The binder covered a largely helical surface of the regulatory protein RecX from Pseudonocardiaceae, where exposed hydrophobic side chains and stretches of loop lay among charged residues.

Target sequence: MARQVNRDSATDSATDTVADSDAVDGPAGAGEPGESGPDDQFRQAKSVCLRLLAVRPRTRAGLATALARKGFDEETSGEVLDRLERAKLIDDAEYAEMMVRSKHTHQGLGRRGVKSQLIRQGVDADTAEQAVRAIDPADEEQRARELVRKRLRGMTRLADHAVIRRLVAVLARKGYSEGLAFRVVREELASAGRDTDSLDGVADET

Starting binder sequence: MEEVKKILEEMKKTVDTITKEEFIKFLELLAEEGFEKGMVKEMIKKLKKLEDKEEQAENMDYEVKMAYRLFEDIKENA

Predicted structure:
Amino acid sequence: MARQVNRDSATDSATDTVADSDAVDGPAGAGEPGESGPDDQFRQAKSVCLRLLAVRPRTRAGLATALARKGFDEETSGEVLDRLERAKLIDDAEYAEMMVRSKHTHQGLGRRGVKSQLIRQGVDADTAEQAVRAIDPADEEQRARELVRKRLRGMTRLADHAVIRRLVAVLARKGYSEGLAFRVVREELASAGRDTDSLDGVADET
Amino acid sequence: MEEVKKILEEMKKTVDTITKEEFIKFLELLAEEGFEKGMVKEMIKKLKKLEDKEEQAENMDYEVKMAYRLFEDIKENA
Repeated sequence: MARQVNRDSATDSATDTVADSDAVDGPAGAGEPGESGPDDQFRQAKSVCLRLLAVRPRTRAGLATALARKGFDEETSGEVLDRLERAKLIDDAEYAEMMVRSKHTHQGLGRRGVKSQLIRQGVDADTAEQAVRAIDPADEEQRARELVRKRLRGMTRLADHAVIRRLVAVLARKGYSEGLAFRVVREELASAGRDTDSLDGVADET
Repeated sequence: MEEVKKILEEMKKTVDTITKEEFIKFLELLAEEGFEKGMVKEMIKKLKKLEDKEEQAENMDYEVKMAYRLFEDIKENA
């Protein structure tokens, strides 16, 4: 995705990217609890979950929240979600793997950013950590370098200290560690012909 | 058994190579039989928005996988 996708504005396009799904509400219209017995409640709750899953992958916690909003009790919801997990129709580890691919590979988030988003979606911390550990540190570093190179081309006459602060902030927002961010920014400035020796006198004159 | 089981068994034979048009036809047959109409209609709606491209199978990998898993769940509980 070459668009400037940024969570700050909640303007993320739905092009294979995970939108903010915490507040995902299926359309109203499923039957309401209390109309019939437990088997009918189970079937209605399952139908709600399957409709949501038809739109996109969901976490167990996300579906539990949706069922609670529809008025299903925790016992019925738990039974439905257990059934869907046994059938692999929901799978938080698989969800996490898809999120890593979507956010890191396609959108350039660092591992900390991807993990943070997984936790917001209700993926437990151990599962989220396992998923982001699959990110090769060299791949993560290369993604950070690509982001810096792209942004650096738009910073034509800023002083080096301002460039460094800005680029480090960009990487921090994308979920890269501070140490990685500083190292990458410094190295990319040097590679772009911004040798420290050549910059000492020039920056003061311009 | 039901026509639903027959439809799902036919779809299983092509799950790895199914085209968008073939998958929509299976989903339409499932909807005509009343099988999980809400889910099926959402899947059809989503698939019809896809452009005709050689990437069709990749763009519906999740939907095909979900349908296959639902088939296995029905088979195990039949």

On the target, the site comprised helical residues K46, L50, R51, L53, A54, V55, R83, A87 and E94, and loop residues R56, P57, K88 and L89. The binder met it with its third and fourth helices and a loop. All structures and outcomes below reflect how a model saw the interface, and none was measured in a laboratory. Each round tested a replacement in the binder against the running best, initially the starting design.

## Round 1: E36R

E36R gave a far poorer predicted binder. The binder's loop residue E36 had rested against target L50, whereas the variant could not be placed reliably. Arginine reversed the charge near a basic part of the target, so repulsion was a plausible cause.

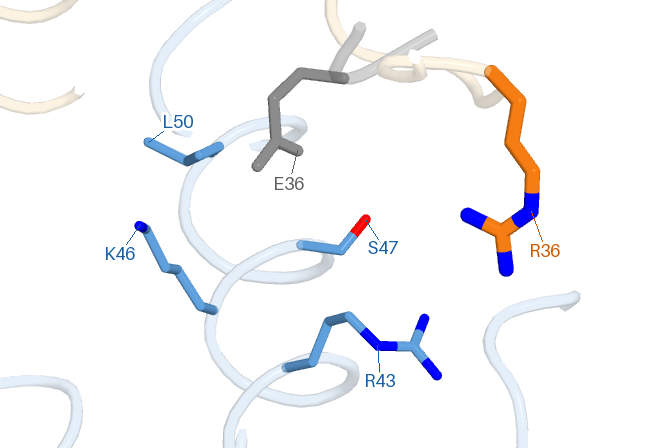
E36R laid onto the earlier pose near target R43, K46 and L50, with the old side chain gray, the new one orange and target residues blue. Each close-up shows one of several predicted models, with close polar atoms joined by dashes; the text goes by what most predictions agree on, which may be fewer bonds.

## Round 2: M66Y

With M66Y, computed binding went down. M66, on the binder's fourth helix, had packed against target L53 and L89, but tyrosine left the docking uncertain. Its rigid ring and polar hydroxyl may have fitted badly against these leucines.

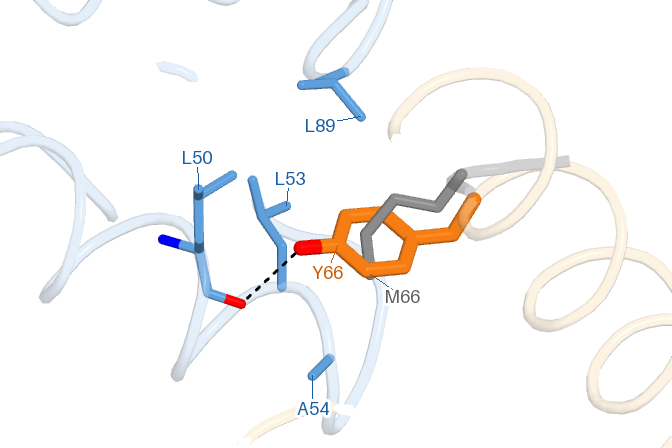
M66Y with target L50, L53, A54 and L89.

## Round 3: Y62D

Y62D came out far behind in the prediction. The binder's Y62, also on the fourth helix, had hydrogen-bonded to the backbone of target L53 and lain against R56 and P57. No dependable pose emerged with aspartate, which probably lacked both the reach and the packing surface of tyrosine.

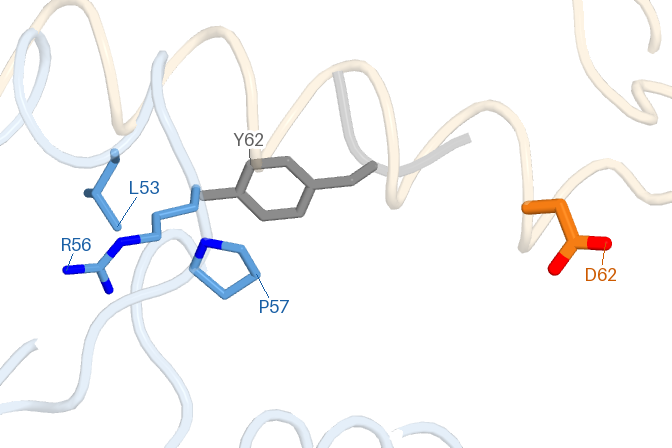
Y62D laid onto the earlier pose beside target L53, R56 and P57.

## Round 4: R69Y

The modelled interface deteriorated sharply with R69Y. From the binder's fourth helix, R69 had formed a salt bridge with target E94, hydrogen-bonded to the K88 backbone and packed along K88 and L89. The variant had no convincing placement, presumably because a neutral ring could not replace a long, flexible chain with a positive tip.

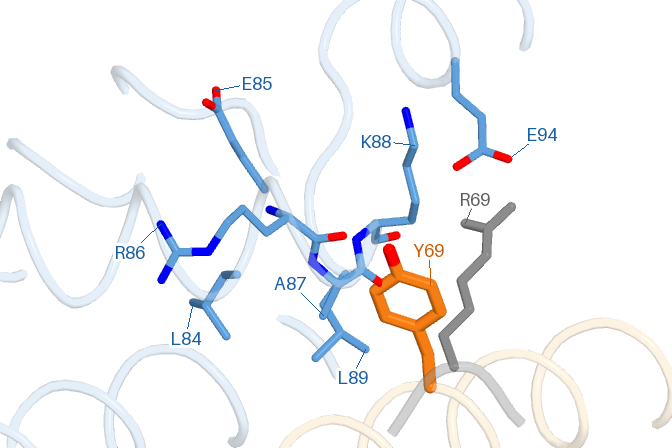
R69Y laid onto the earlier pose near target K88, L89 and E94.

## Round 5: K46I

K46I made a poorer predicted binder. The binder's own K46, on its third helix, had donated a hydrogen bond to the backbone of target V55. Isoleucine has no side-chain donor, which may explain why the model could not settle on a pose.

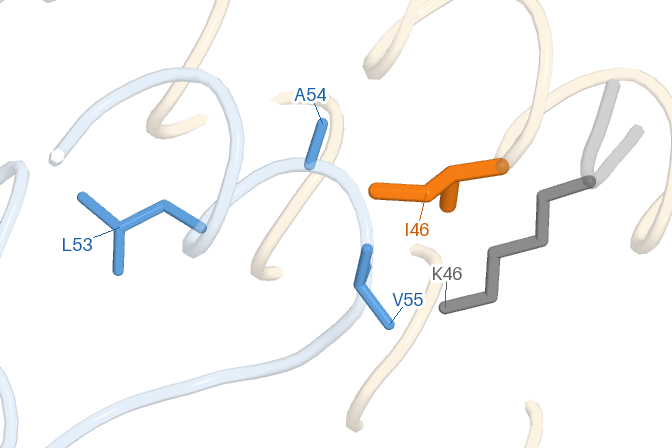
Binder replacement K46I laid onto the earlier pose beside target L53, A54 and V55.

## Round 6: L70F

L70F left computed binding about level. On the binder's fourth helix, leucine had touched target L89, while phenylalanine touched L50 instead. Trading one hydrophobic contact for another apparently brought no net gain, and the starting design remained the running best.

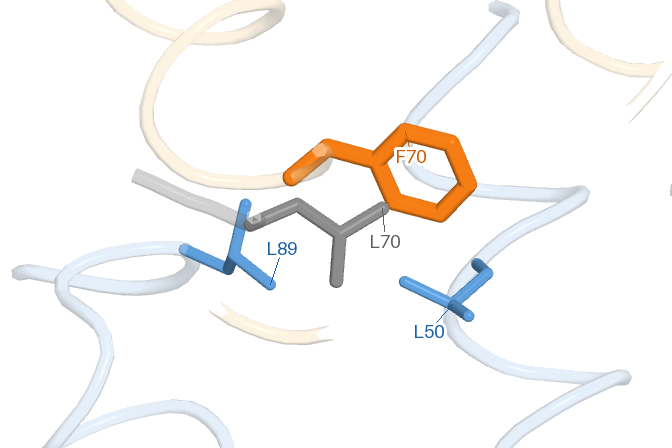
L70F with target L50 and L89.

## Round 7: D73R

Computed binding fell steeply with D73R. D73, further along the binder's fourth helix, had made salt bridges with target K46 and R83 and packed against A87. The variant's position on the target was unresolved, probably because arginine brought positive charge to a spot that was already positive.

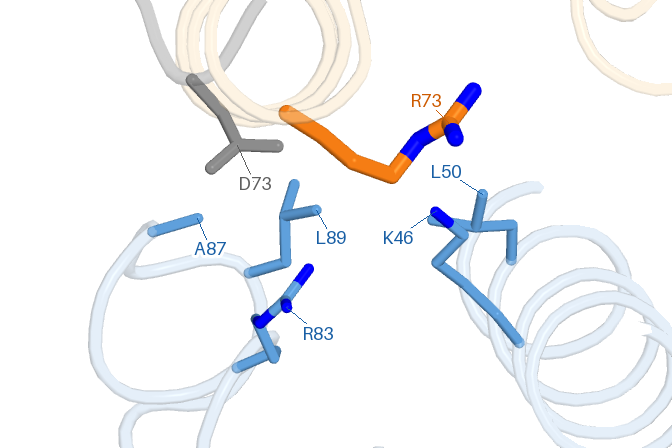
D73R with target K46, R83 and A87.

## Round 8: M39E

M39E was a much poorer predicted binder. M39, on the binder's third helix, had lain against target L50, and glutamate yielded no trustworthy complex. Pressing a carboxylate against leucine would strip away its water without supplying a partner, a likely cost here.

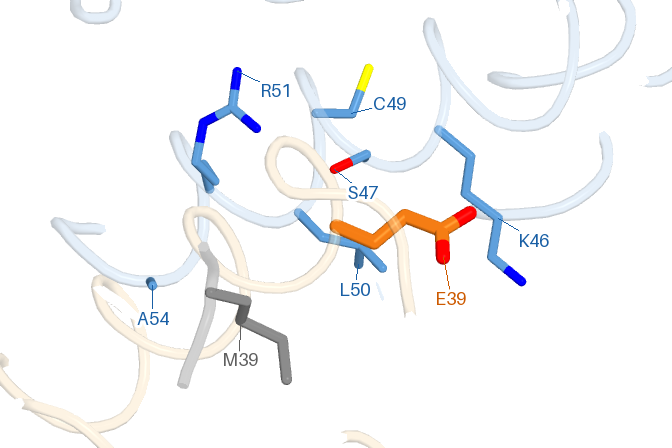
M39E laid onto the earlier pose near target L50, R51 and A54.

## Round 9: Y62E

Y62E fell far behind in the prediction. Like aspartate, glutamate gave no reliable pose in place of the tyrosine that had engaged target L53, R56 and P57. A longer acid did not substitute, even with R56 nearby, suggesting that this position needed tyrosine's particular chemistry more than an opposite charge.

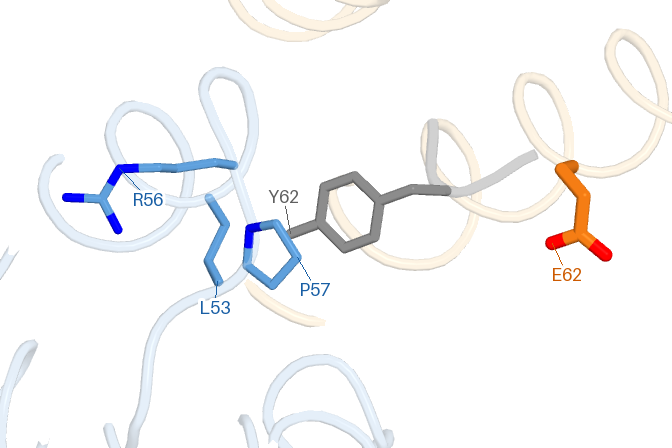
Y62E laid onto the earlier pose beside target L53, R56 and P57.

## Round 10: M66I

With M66I, the modelled interface improved. Isoleucine kept methionine's contact with target L89 but gave up L53, while binder Y62 gained a hydrogen bond to the backbone of target R56. A compact hydrophobic residue may have let its neighbors settle more closely, consistent with the setback from bulky tyrosine here. This variant became the running best.

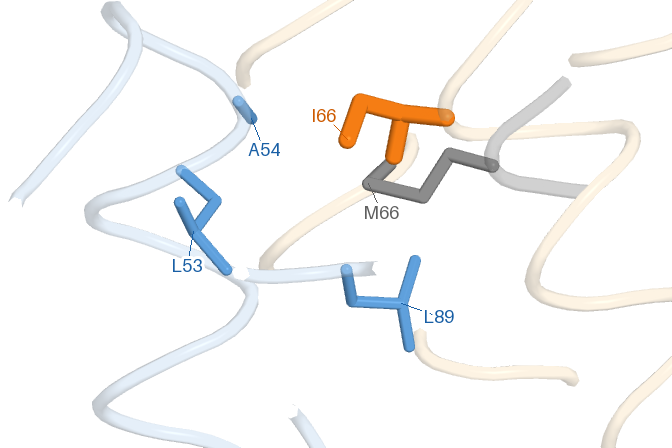
M66I with target L53, A54 and L89.

## Round 11: A57R

A57R came out ahead in the prediction and was carried forward with M66I. Neither alanine nor arginine at this position on the binder's fourth helix made lasting contact with the target, so the contacts did not explain the gain.

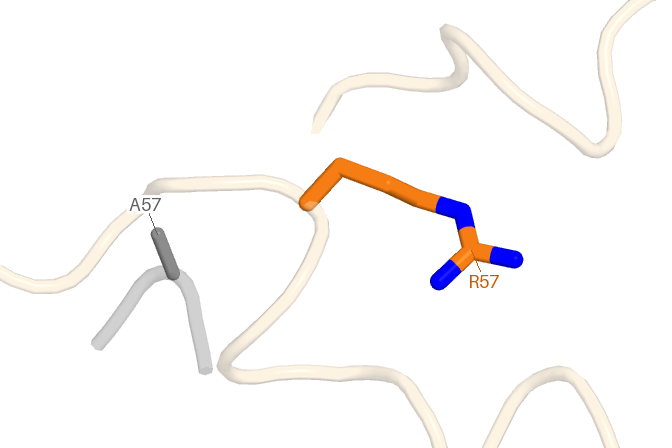
A57R, with the old binder laid onto the new pose and no target residue close enough to draw.

## Round 12: N59Y

Computed binding went up with N59Y. Asparagine, on the binder's fourth helix, had held no persistent target contact, but tyrosine hydrogen-bonded to the backbone of target A54. The pose shifted, and binder M39 now also packed against A54. Tyrosine's greater reach probably made the new bond possible. The running best now carried M66I+A57R+N59Y.

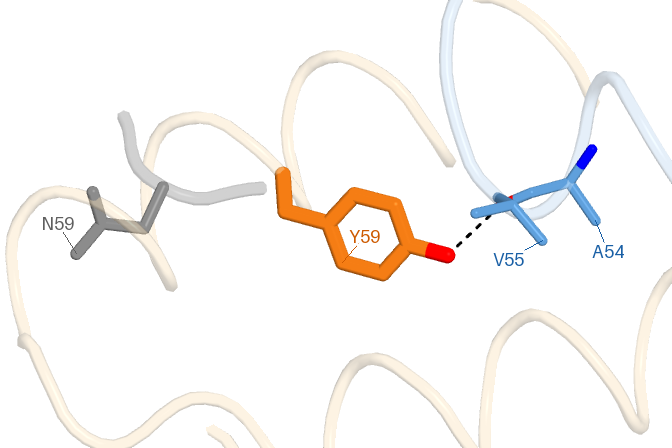
N59Y near target A54 and V55, with the old binder laid onto the new pose.

## Round 13: E42K

E42K caused a large drop in computed binding. In the running best, E42 on the binder's third helix lay against target R51, a contact that lysine did not keep. As the binder shifted, its E36 and M39 left target L50, and its K46 lost the hydrogen bond to target V55. Repulsion from R51 may have displaced this whole side of the interface.

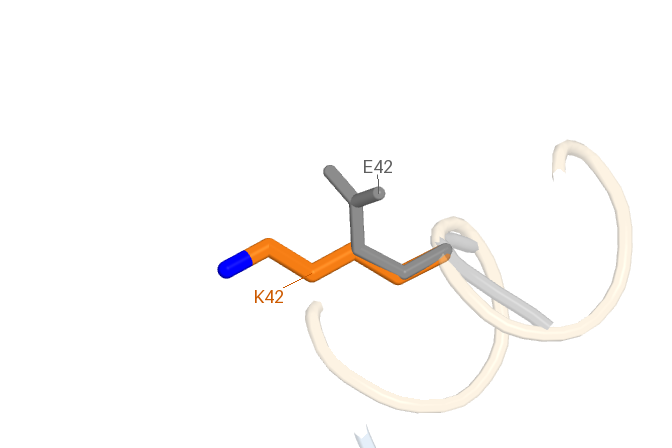
E42K, with the old binder laid onto the new pose and no target residue within drawing range.

## Round 14: Y62F

The modelled interface deteriorated greatly with Y62F. Binder Y62 had hydrogen-bonded to the backbones of target L53 and R56 and packed against both residues and P57. Phenylalanine kept only the packing on L53, the pose moved, and binder K46 stopped packing against target V55. Together with the acidic variants, this suggested that the position needed a hydroxyl held out on a ring.

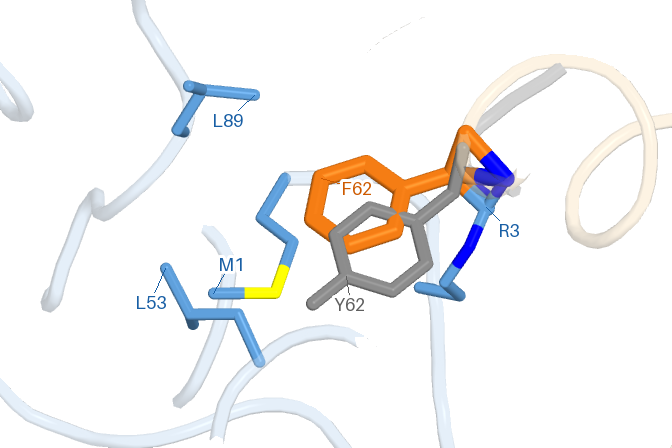
Y62F with target M1, R3, L53 and L89, and the old binder laid onto the new pose.

## Round 15: E58K

E58K made little difference to the prediction and was not kept. Neither side chain at this position on the binder's fourth helix consistently reached the target, which probably explained why reversing the charge was tolerated.

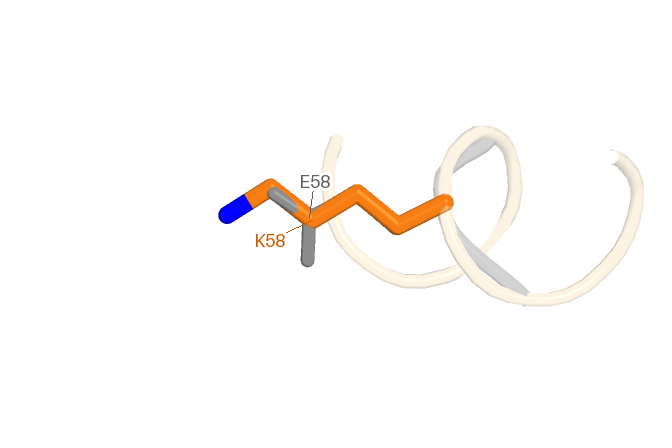
E58K, with the old binder laid onto the new pose and no target residue near enough to show.

## Round 16: M43A

M43A produced a far poorer predicted binder. Methionine on the binder's third helix had packed against target A54, whereas alanine only grazed it, and the binder adopted a different pose. Because A54 is so small, the binder probably had to supply the length for this contact.

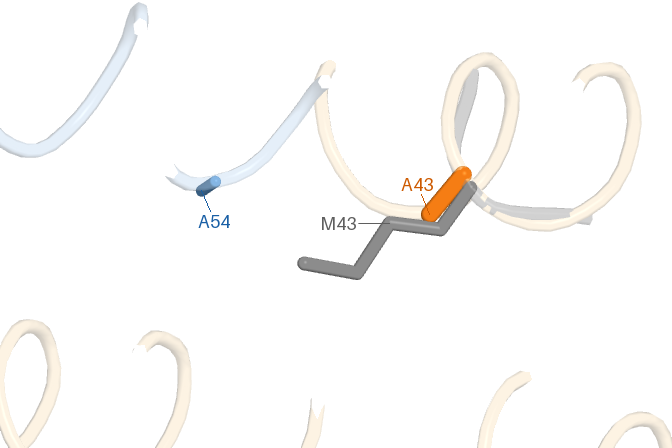
M43A near target A54, with the old binder laid onto the new pose.

## Round 17: D73E

Computed binding stayed about the same with D73E. Glutamate preserved aspartate's salt bridges with target K46 and R83 and its packing on R83 and A87. Set beside D73R, this suggested that charge mattered more here than exact length. The running best kept aspartate.

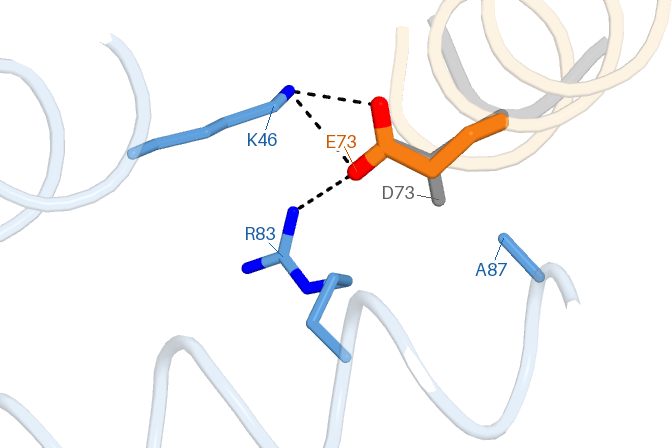
D73E with target K46, R83 and A87.

## The resulting design

The best design overall was the one from round 12, carrying M66I+A57R+N59Y. It was a far better predicted binder than the start, with a confidently modelled interface.

Final binder sequence: MEEVKKILEEMKKTVDTITKEEFIKFLELLAEEGFEKGMVKEMIKKLKKLEDKEEQREYMDYEVKIAYRLFEDIKENA

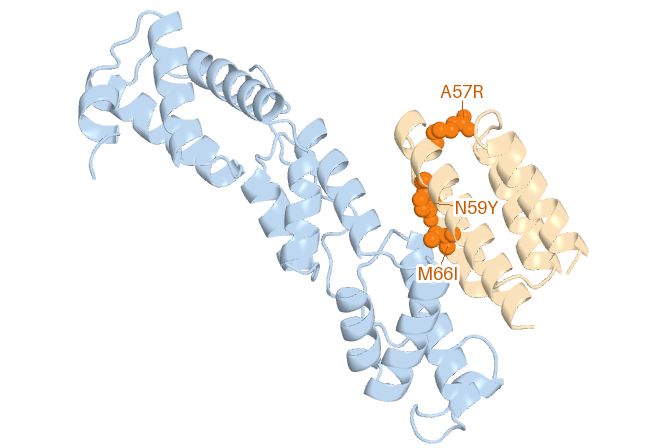
The whole final complex, with the target pale blue, the binder pale orange and the side chains that differ from the start as orange spheres.

Against the target's hydrophobic L50, A54 and L89, the predictions favored methionine at binder positions 39 and 43, compact isoleucine at 66, and leucine or phenylalanine at 70. They disfavored an acid at 39, a shortened side chain at 43 and tyrosine at 66.

Along the target backbone from L53 to R56, they favored long hydrogen-bonding side chains: lysine at binder position 46 and tyrosine at 59 and 62. Isoleucine at 46 and phenylalanine or an acid at 62 all lowered computed binding.

Around these contacts, the predictions favored complementary charge: glutamate at binder positions 36 and 42, either acid at 73 facing target K46 and R83, and arginine at 69 facing target E94. Binder K65 and N77 also made contacts but were never varied, and arginine at 57 helped for no evident reason. The charge changes to avoid, as modelled, were removing the arginine at 69 and placing a basic residue at 36, 42 or 73, beside the target's own positive charges.